# Side-chain swaps in a nanobody against a BolA family regulator

The surface this nanobody covers is a mostly helical patch, part hydrophobic and part polar, on a BolA family transcriptional regulator from Gammaproteobacteria. All structures and binding effects described here are predicted by computer, not measured in a laboratory.

Target sequence: MNSRIDIIEQILRQELNIHELIIEDEGHLHKGHKPAKEGKMHLRISIVSDDFIDSSPIQRHQIIYSLLAEFLKDELHALSLELKTIEEMGVD

Starting nanobody: QVQLAESGGGLVQAGGSLRLSCAASGRSISDYTMGWFRQAPGKERDFVAGIKRVIGNTYYADSVKGRFTITRDNYKNTLYLQMDSLKPEDTAVYYCKGTGLSLETGLLQDVWGQGTLVTVSS

Co-folded model of the target and the binder:
């Protein structure tokens, strides 16, 4: 579990100059205490990076999905994203 | 498993140009963060240029900005380094590097080519 999250962080930091990164495993938040199917993760990822300045919200999601494509096949059940520039974190 | 092979090195006079190629086989270079490094005699291997895997932005060492251009051709599965306005201090063995997820280990791994020698005479 932790090694998969560490790899995900390495992938993200290799591509992006990240100001703030939060990765949270939300598997325990599912109703009914159902176990995660086959050990797959449900992650919330929050990223603040000025590499997003020239990207629309849809393009930002596409970047992250492309970076994590191998994990989306077999390791992730669900992925929730919050993707902002530094300026956007200050004016929410 | 990806394999990388550099070519295009040689002897060139100062002010001249060379284009290096790094042909990849086994896997697509689009799965890797790609870059060029160089090692001059008696020195450590230094970063030259890189291209981000998904965003596609290029970035360069200060010593080569404005003179070198990295490009990637996914159809030919080849990384290029165009080197213009060459200087004697550019003399080095140039290496192609890819960083990507290993299908065998599930870990990020670096893959290096064998290198190609560039000699710039004054």

Residues are numbered sequentially along each chain, not by an antibody scheme. Each candidate is compared with the baseline, the best design so far, and swaps carry forward only when their candidate replaces it.

## K52Y+I55L

Does K52Y+I55L tend to improve or spoil predicted binding?

It tends to spoil it. In the baseline's CDR2 loop, Lys52 hydrogen-bonds to the backbone of target Glu15, while Ile55 rests against target Glu15, Asp51 and Ile63. The candidate cannot be placed reliably. Losing a positive charge near an acidic residue may matter, but so may reshaping position 55.

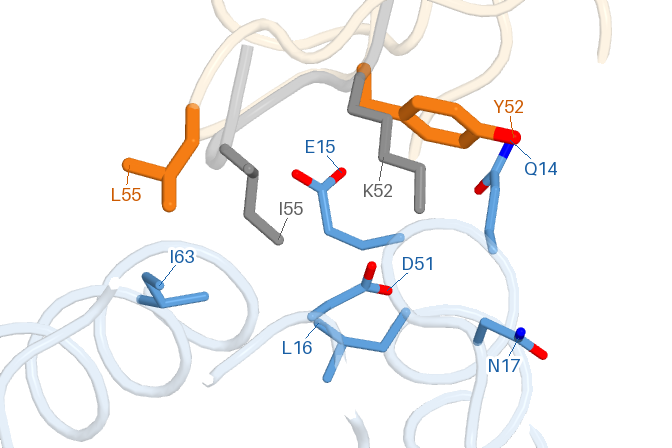
K52Y+I55L laid onto the earlier pose near target Glu15, Asp51 and Ile63, with old side chains gray, new ones orange and target residues blue. Dashes in these pictures mark polar contacts in a single prediction; the text counts only contacts that most of the models share.

## G56S+L107W

Does G56S+L107W reduce predicted affinity?

Yes, it reduces it. The binder's Gly56 only grazes target Glu15, and its Leu107, in CDR3, lies against target Ile7. The candidate's position is uncertain. Serine could restrict the backbone or tryptophan could be too bulky, and the pair does not reveal which.

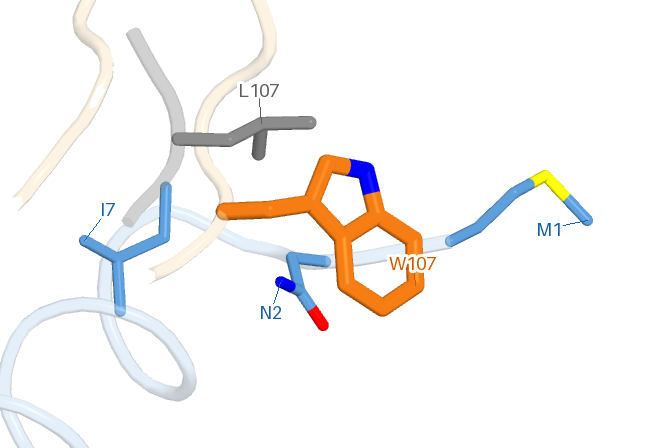
L107W beside target Met1, Asn2 and Ile7.

## K52M+T99M

What is the net effect of K52M+T99M on modelled binding?

A net loss, with no dependable binding arrangement. Methionine keeps roughly the reach of binder Lys52 but lacks its charge and cannot donate a hydrogen bond to the backbone of target Glu15. Binder Thr99, which touches target Gln14, also loses its hydroxyl, so either swap may contribute.

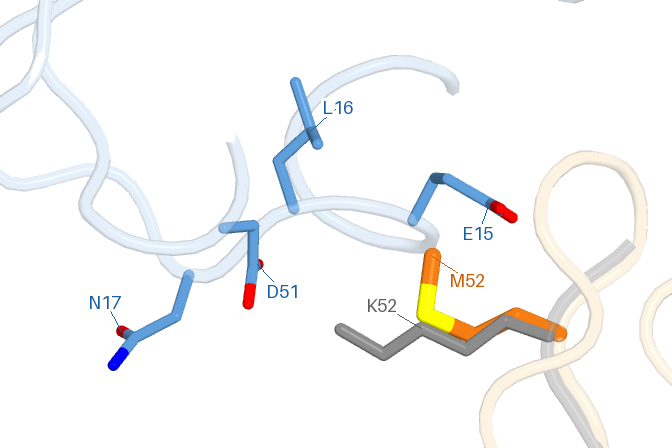
K52M laid onto the earlier pose near target Glu15, Leu16, Asn17 and Asp51.

## G106L+Q109E

Is binding expected to get worse or better with G106L+Q109E?

Better, most likely, and this becomes the baseline. Binder Gly106 merely brushes target Ile7, whereas Leu106 reaches target Glu75. Binder position 109 makes no lasting contact as glutamine or glutamate. The leucine plausibly covers more surface, though the added charge could also play a part.

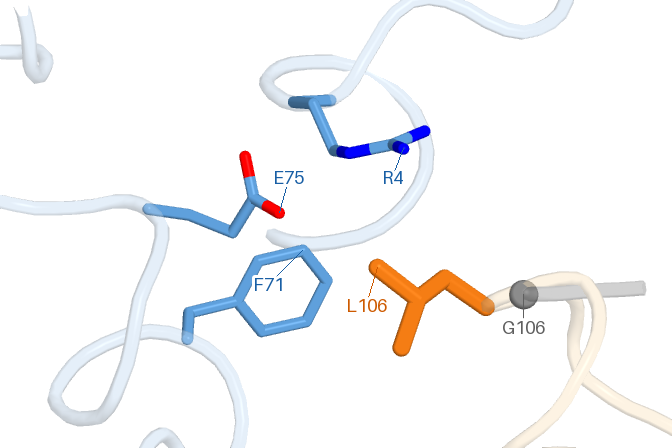
G106L among target Arg4, Phe71 and Glu75.

## K52H

Does K52H tend to help or harm computed binding?

It harms it greatly, and the binder no longer settles convincingly on the target. This lone swap isolates binder Lys52 and its contact with target Glu15. Histidine is shorter, stiffer and mostly neutral, so it probably cannot stand in for lysine's charged, hydrogen-bonding tip.

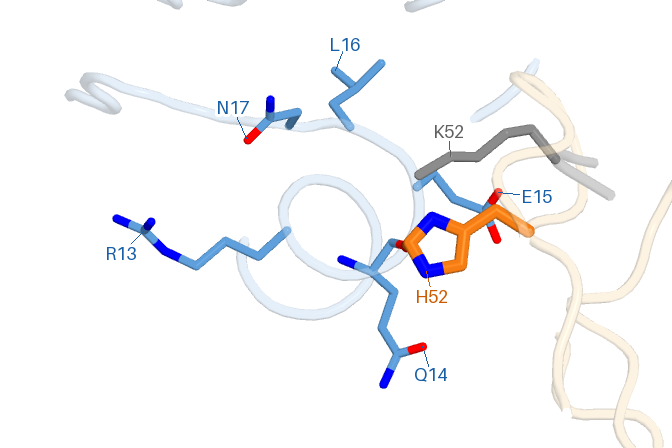
K52H beside target Gln14, Glu15 and their neighbours.

## L108G

Does L108G lower predicted affinity?

Yes, sharply. Binder Leu108 lies across Gln10 and Ile11 on a target helix, and with glycine no trustworthy arrangement emerges. Removing the side chain likely uncovers hydrophobic surface and may also loosen CDR3.

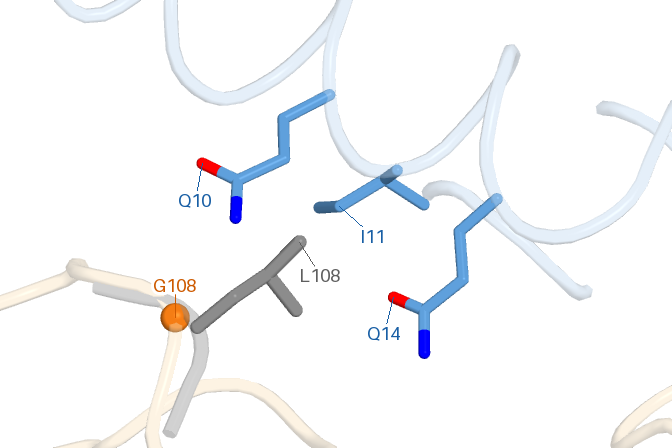
L108G facing target Gln10, Ile11 and Gln14.

## V54T+L106F

What is the net effect of V54T+L106F on predicted binding?

A net loss. Binder Val54 nestles against target Ile63, Ser66 and Leu67. Threonine keeps the backbone hydrogen bond to target Glu15 but, of that patch, touches only Ile63. Binder Arg53 shifts its hydrogen bond from the backbone of target Leu67 to that of Ser66, and Phe106 meets target Phe71 instead of Glu75. A hydroxyl may suit the largely greasy patch poorly, though the phenylalanine could share the blame.

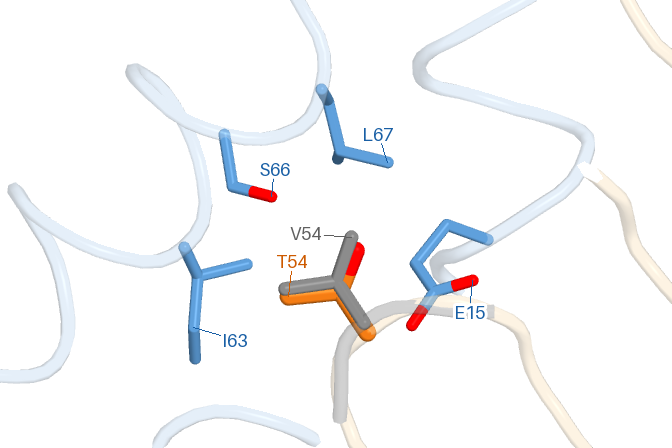
V54T among target Glu15, Ile63, Ser66 and Leu67.

## R53M

Does modelled binding get worse or better with R53M?

Worse, most likely. Binder Met53 still touches target Leu67 and keeps its backbone hydrogen bond to target Glu15, but arginine's bond to the Leu67 backbone is gone. Methionine appears to offer nothing in exchange for the polar tip it removes.

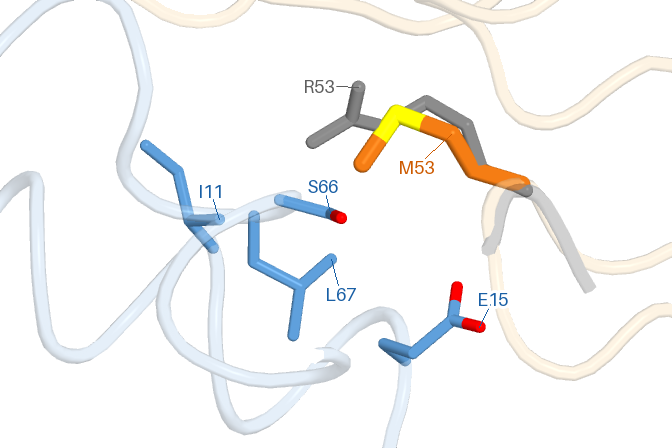
R53M near target Ile11, Glu15, Ser66 and Leu67.

## I55F+T99D

Does I55F+T99D tend to improve or spoil predicted binding?

It spoils it badly, leaving the binder's placement unresolved. In the baseline, Ile55 fits against target Glu15 and Ile63, and Thr99 against target Gln14. Phenylalanine may crowd the first site, while aspartate brings negative charge toward an already acidic surface.

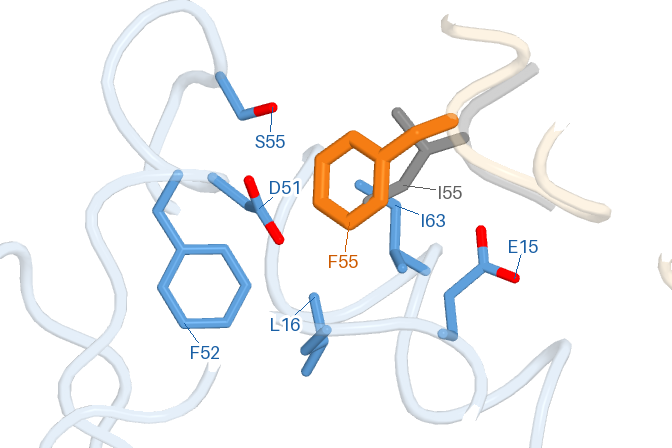
I55F near target Glu15, Leu16, Asp51 and Ile63.

## T33I+R53K

Does T33I+R53K reduce computed affinity?

Yes, it does. In CDR1, isoleucine still touches target Gln14 but cannot form the hydrogen bond that Thr33 makes there in the baseline. Binder Lys53 keeps its backbone bond to target Glu15 and loses hold of target Leu67. Elsewhere, binder Val54 gains contact with Glu15 and Thr99 leaves Gln14. A weaker grip on Gln14 is one possible cause.

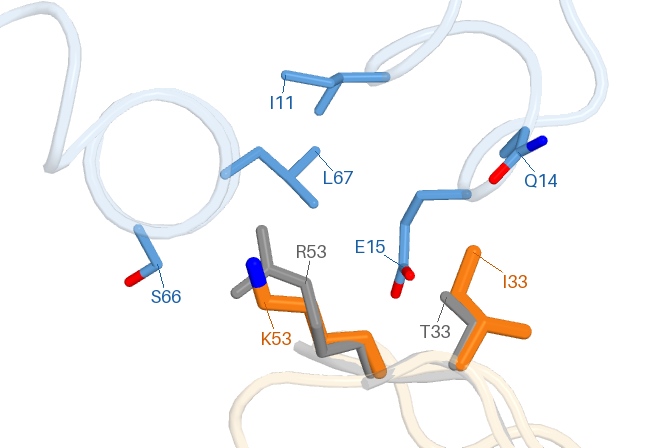
T33I+R53K near target Gln14, Glu15 and Leu67.

## K52R+L108I

What is the net effect of K52R+L108I on expected binding?

A large net loss, with no credible placement on the target. Arginine keeps the charge of binder Lys52 beside target Glu15 but has a broader tip. Isoleucine keeps the size of binder Leu108, over target Gln10 and Ile11, but branches nearer the backbone. At least one site seems to need a precise shape.

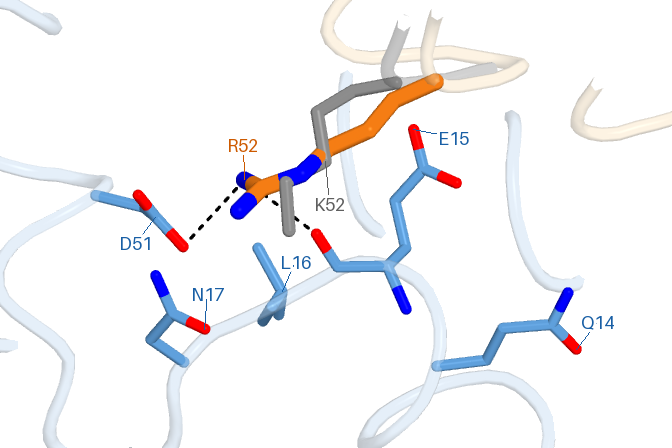
K52R near target Gln14, Glu15 and Asp51.

## R53F

Is predicted binding worse or better with R53F?

Much worse, most likely. Binder Arg53 reaches target Leu67 and hydrogen-bonds to its backbone, while the phenylalanine version cannot be positioned with any certainty. Methionine's smaller penalty suggests that a rigid ring adds a problem of fit to the loss of polarity.

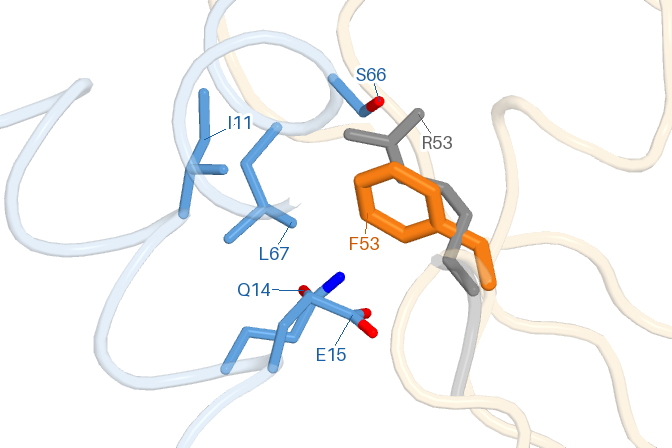
R53F near target Ile11, Glu15, Ser66 and Leu67.

## R53Q+T99N

Does R53Q+T99N tend to improve or spoil modelled binding?

It tends to improve it, and both swaps enter the baseline. Binder Gln53 keeps the backbone bond to target Glu15 but gives up target Leu67, so arginine's contacts there are evidently dispensable in this pairing. Binder Asn99 hydrogen-bonds to target Gln14, which threonine only touches. Amides pair well with one another, and this bond may explain the gain, although neither swap is tested alone.

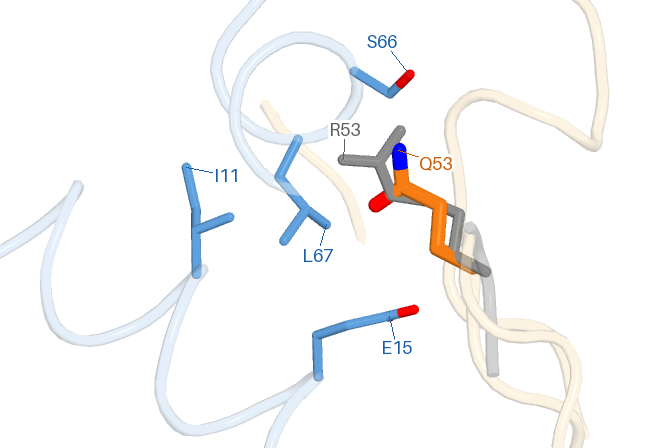
R53Q near target Ile11, Glu15, Ser66 and Leu67.

## I55V+N99K

Does I55V+N99K reduce predicted affinity?

Yes, greatly. Binder Val55, though smaller, keeps isoleucine's contacts with target Glu15 and Ile63, including the backbone bond. Binder Lys99 touches target Gln14 but loses asparagine's hydrogen bond. That loss is the more visible suspect, but a looser fit at 55 cannot be excluded.

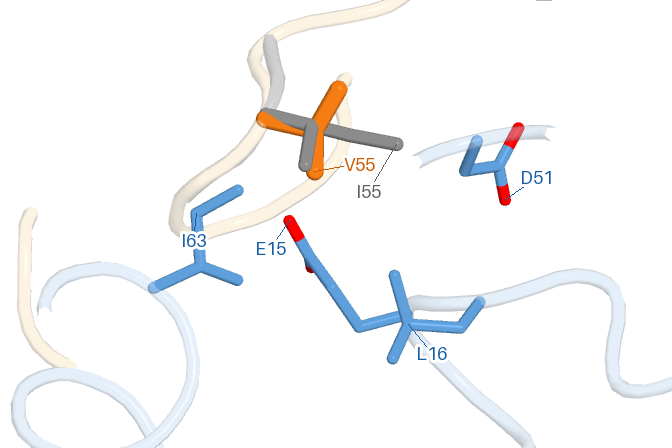
I55V near target Glu15, Leu16, Asp51 and Ile63.

## L107Q

What is the net effect of L107Q on computed binding?

A net gain, making this the baseline. Binder Gln107 retains leucine's contact with target Ile7, adds target Met1 and hydrogen-bonds to the backbone of target Asn2. Glutamine probably suits this edge because its carbon stem can lie on hydrophobic surface while its amide meets exposed backbone.

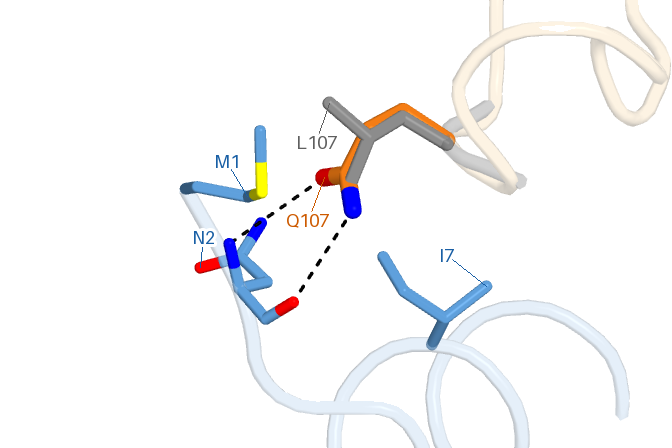
L107Q beside target Met1, Asn2 and Ile7.

## S102N+T105N

Is binding expected to get worse or better with S102N+T105N?

Better, most likely, so both swaps are kept. Neither binder position touches the target consistently, before or after, so direct contacts do not explain the result. Binder Leu106 does gain contact with target Phe71, hinting at a shift in CDR3.

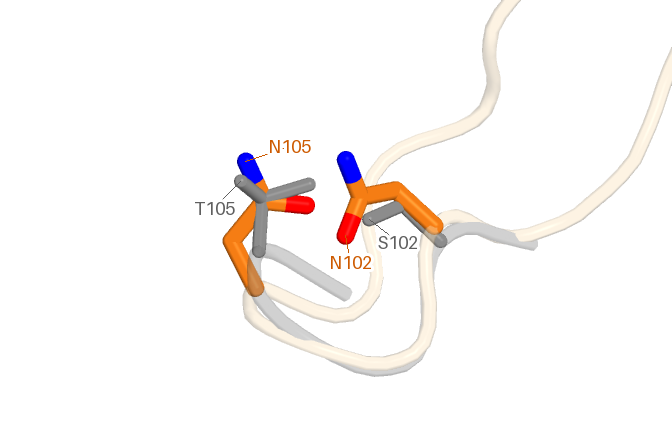
S102N+T105N, with no target residue close enough to be drawn.

## L103Y+L106I

Does L103Y+L106I tend to improve or spoil predicted binding?

It tends to spoil it. Binder Tyr103 touches target Glu70 just as leucine does. Binder Ile106 keeps target Phe71 but loses target Glu75. Leucine's shape may span those two better, though the tyrosine could also carry a cost.

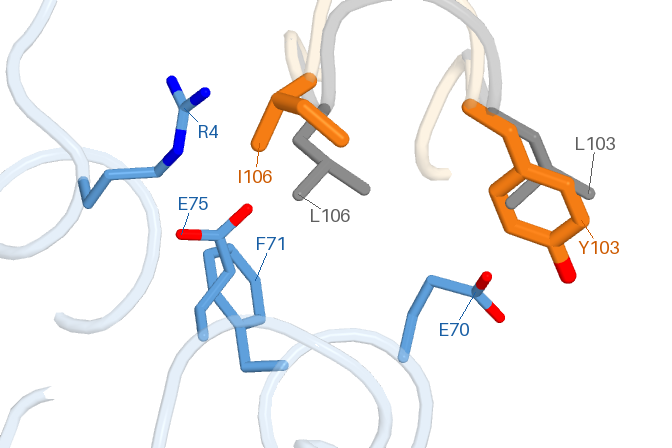
L103Y+L106I near target Glu70, Phe71 and Glu75.

## The best design

The best design overall is the S102N+T105N candidate, which carries R53Q+T99N+S102N+T105N+G106L+L107Q+Q109E. Its predicted binding is far better than the starting design's, and its interface is modelled with confidence.

Final nanobody: QVQLAESGGGLVQAGGSLRLSCAASGRSISDYTMGWFRQAPGKERDFVAGIKQVIGNTYYADSVKGRFTITRDNYKNTLYLQMDSLKPEDTAVYYCKGNGLNLENLQLEDVWGQGTLVTVSS

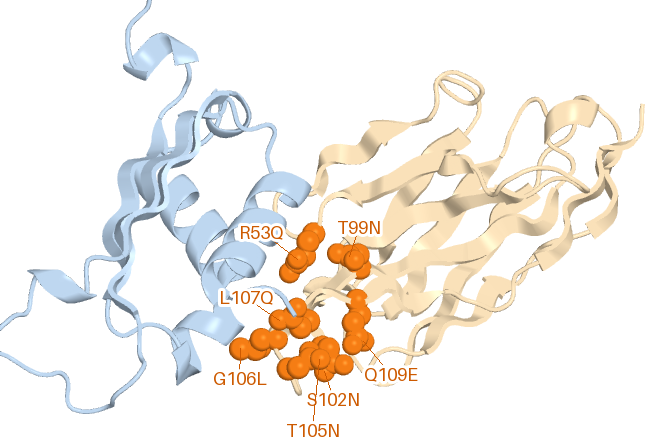
The final complex, with the target pale blue, the binder pale orange and side chains that differ from the start as orange spheres.

## What this target wants from a binder

The predictions favor a CDR2 loop whose backbone, at positions 53 to 55, hydrogen-bonds to target Glu15. They favor lysine at binder position 52, which in the final design touches Glu15 and bonds to the backbone of target Gln14. Binder Val54 and Ile55 supply branched hydrophobic side chains around target Ile63.

In CDR3, they favor leucines over the target's helices: Leu101 on Ile11, Glu70 and Phe71, Leu103 on Glu70, Leu106 across Phe71 and Glu75, and Leu108 on Gln10 and Ile11. Amides are preferred where a hydrogen-bond partner is in reach, with binder Gln107 at the target's N-terminus and Asn99, introduced together with Gln53, at target Gln14.

The clearest things to avoid, by these predictions, are histidine at binder position 52, glycine at 108, and phenylalanine or methionine at 53. Every candidate that replaces Lys52 or adds an aromatic ring is predicted to bind worse, although most carry another swap as well.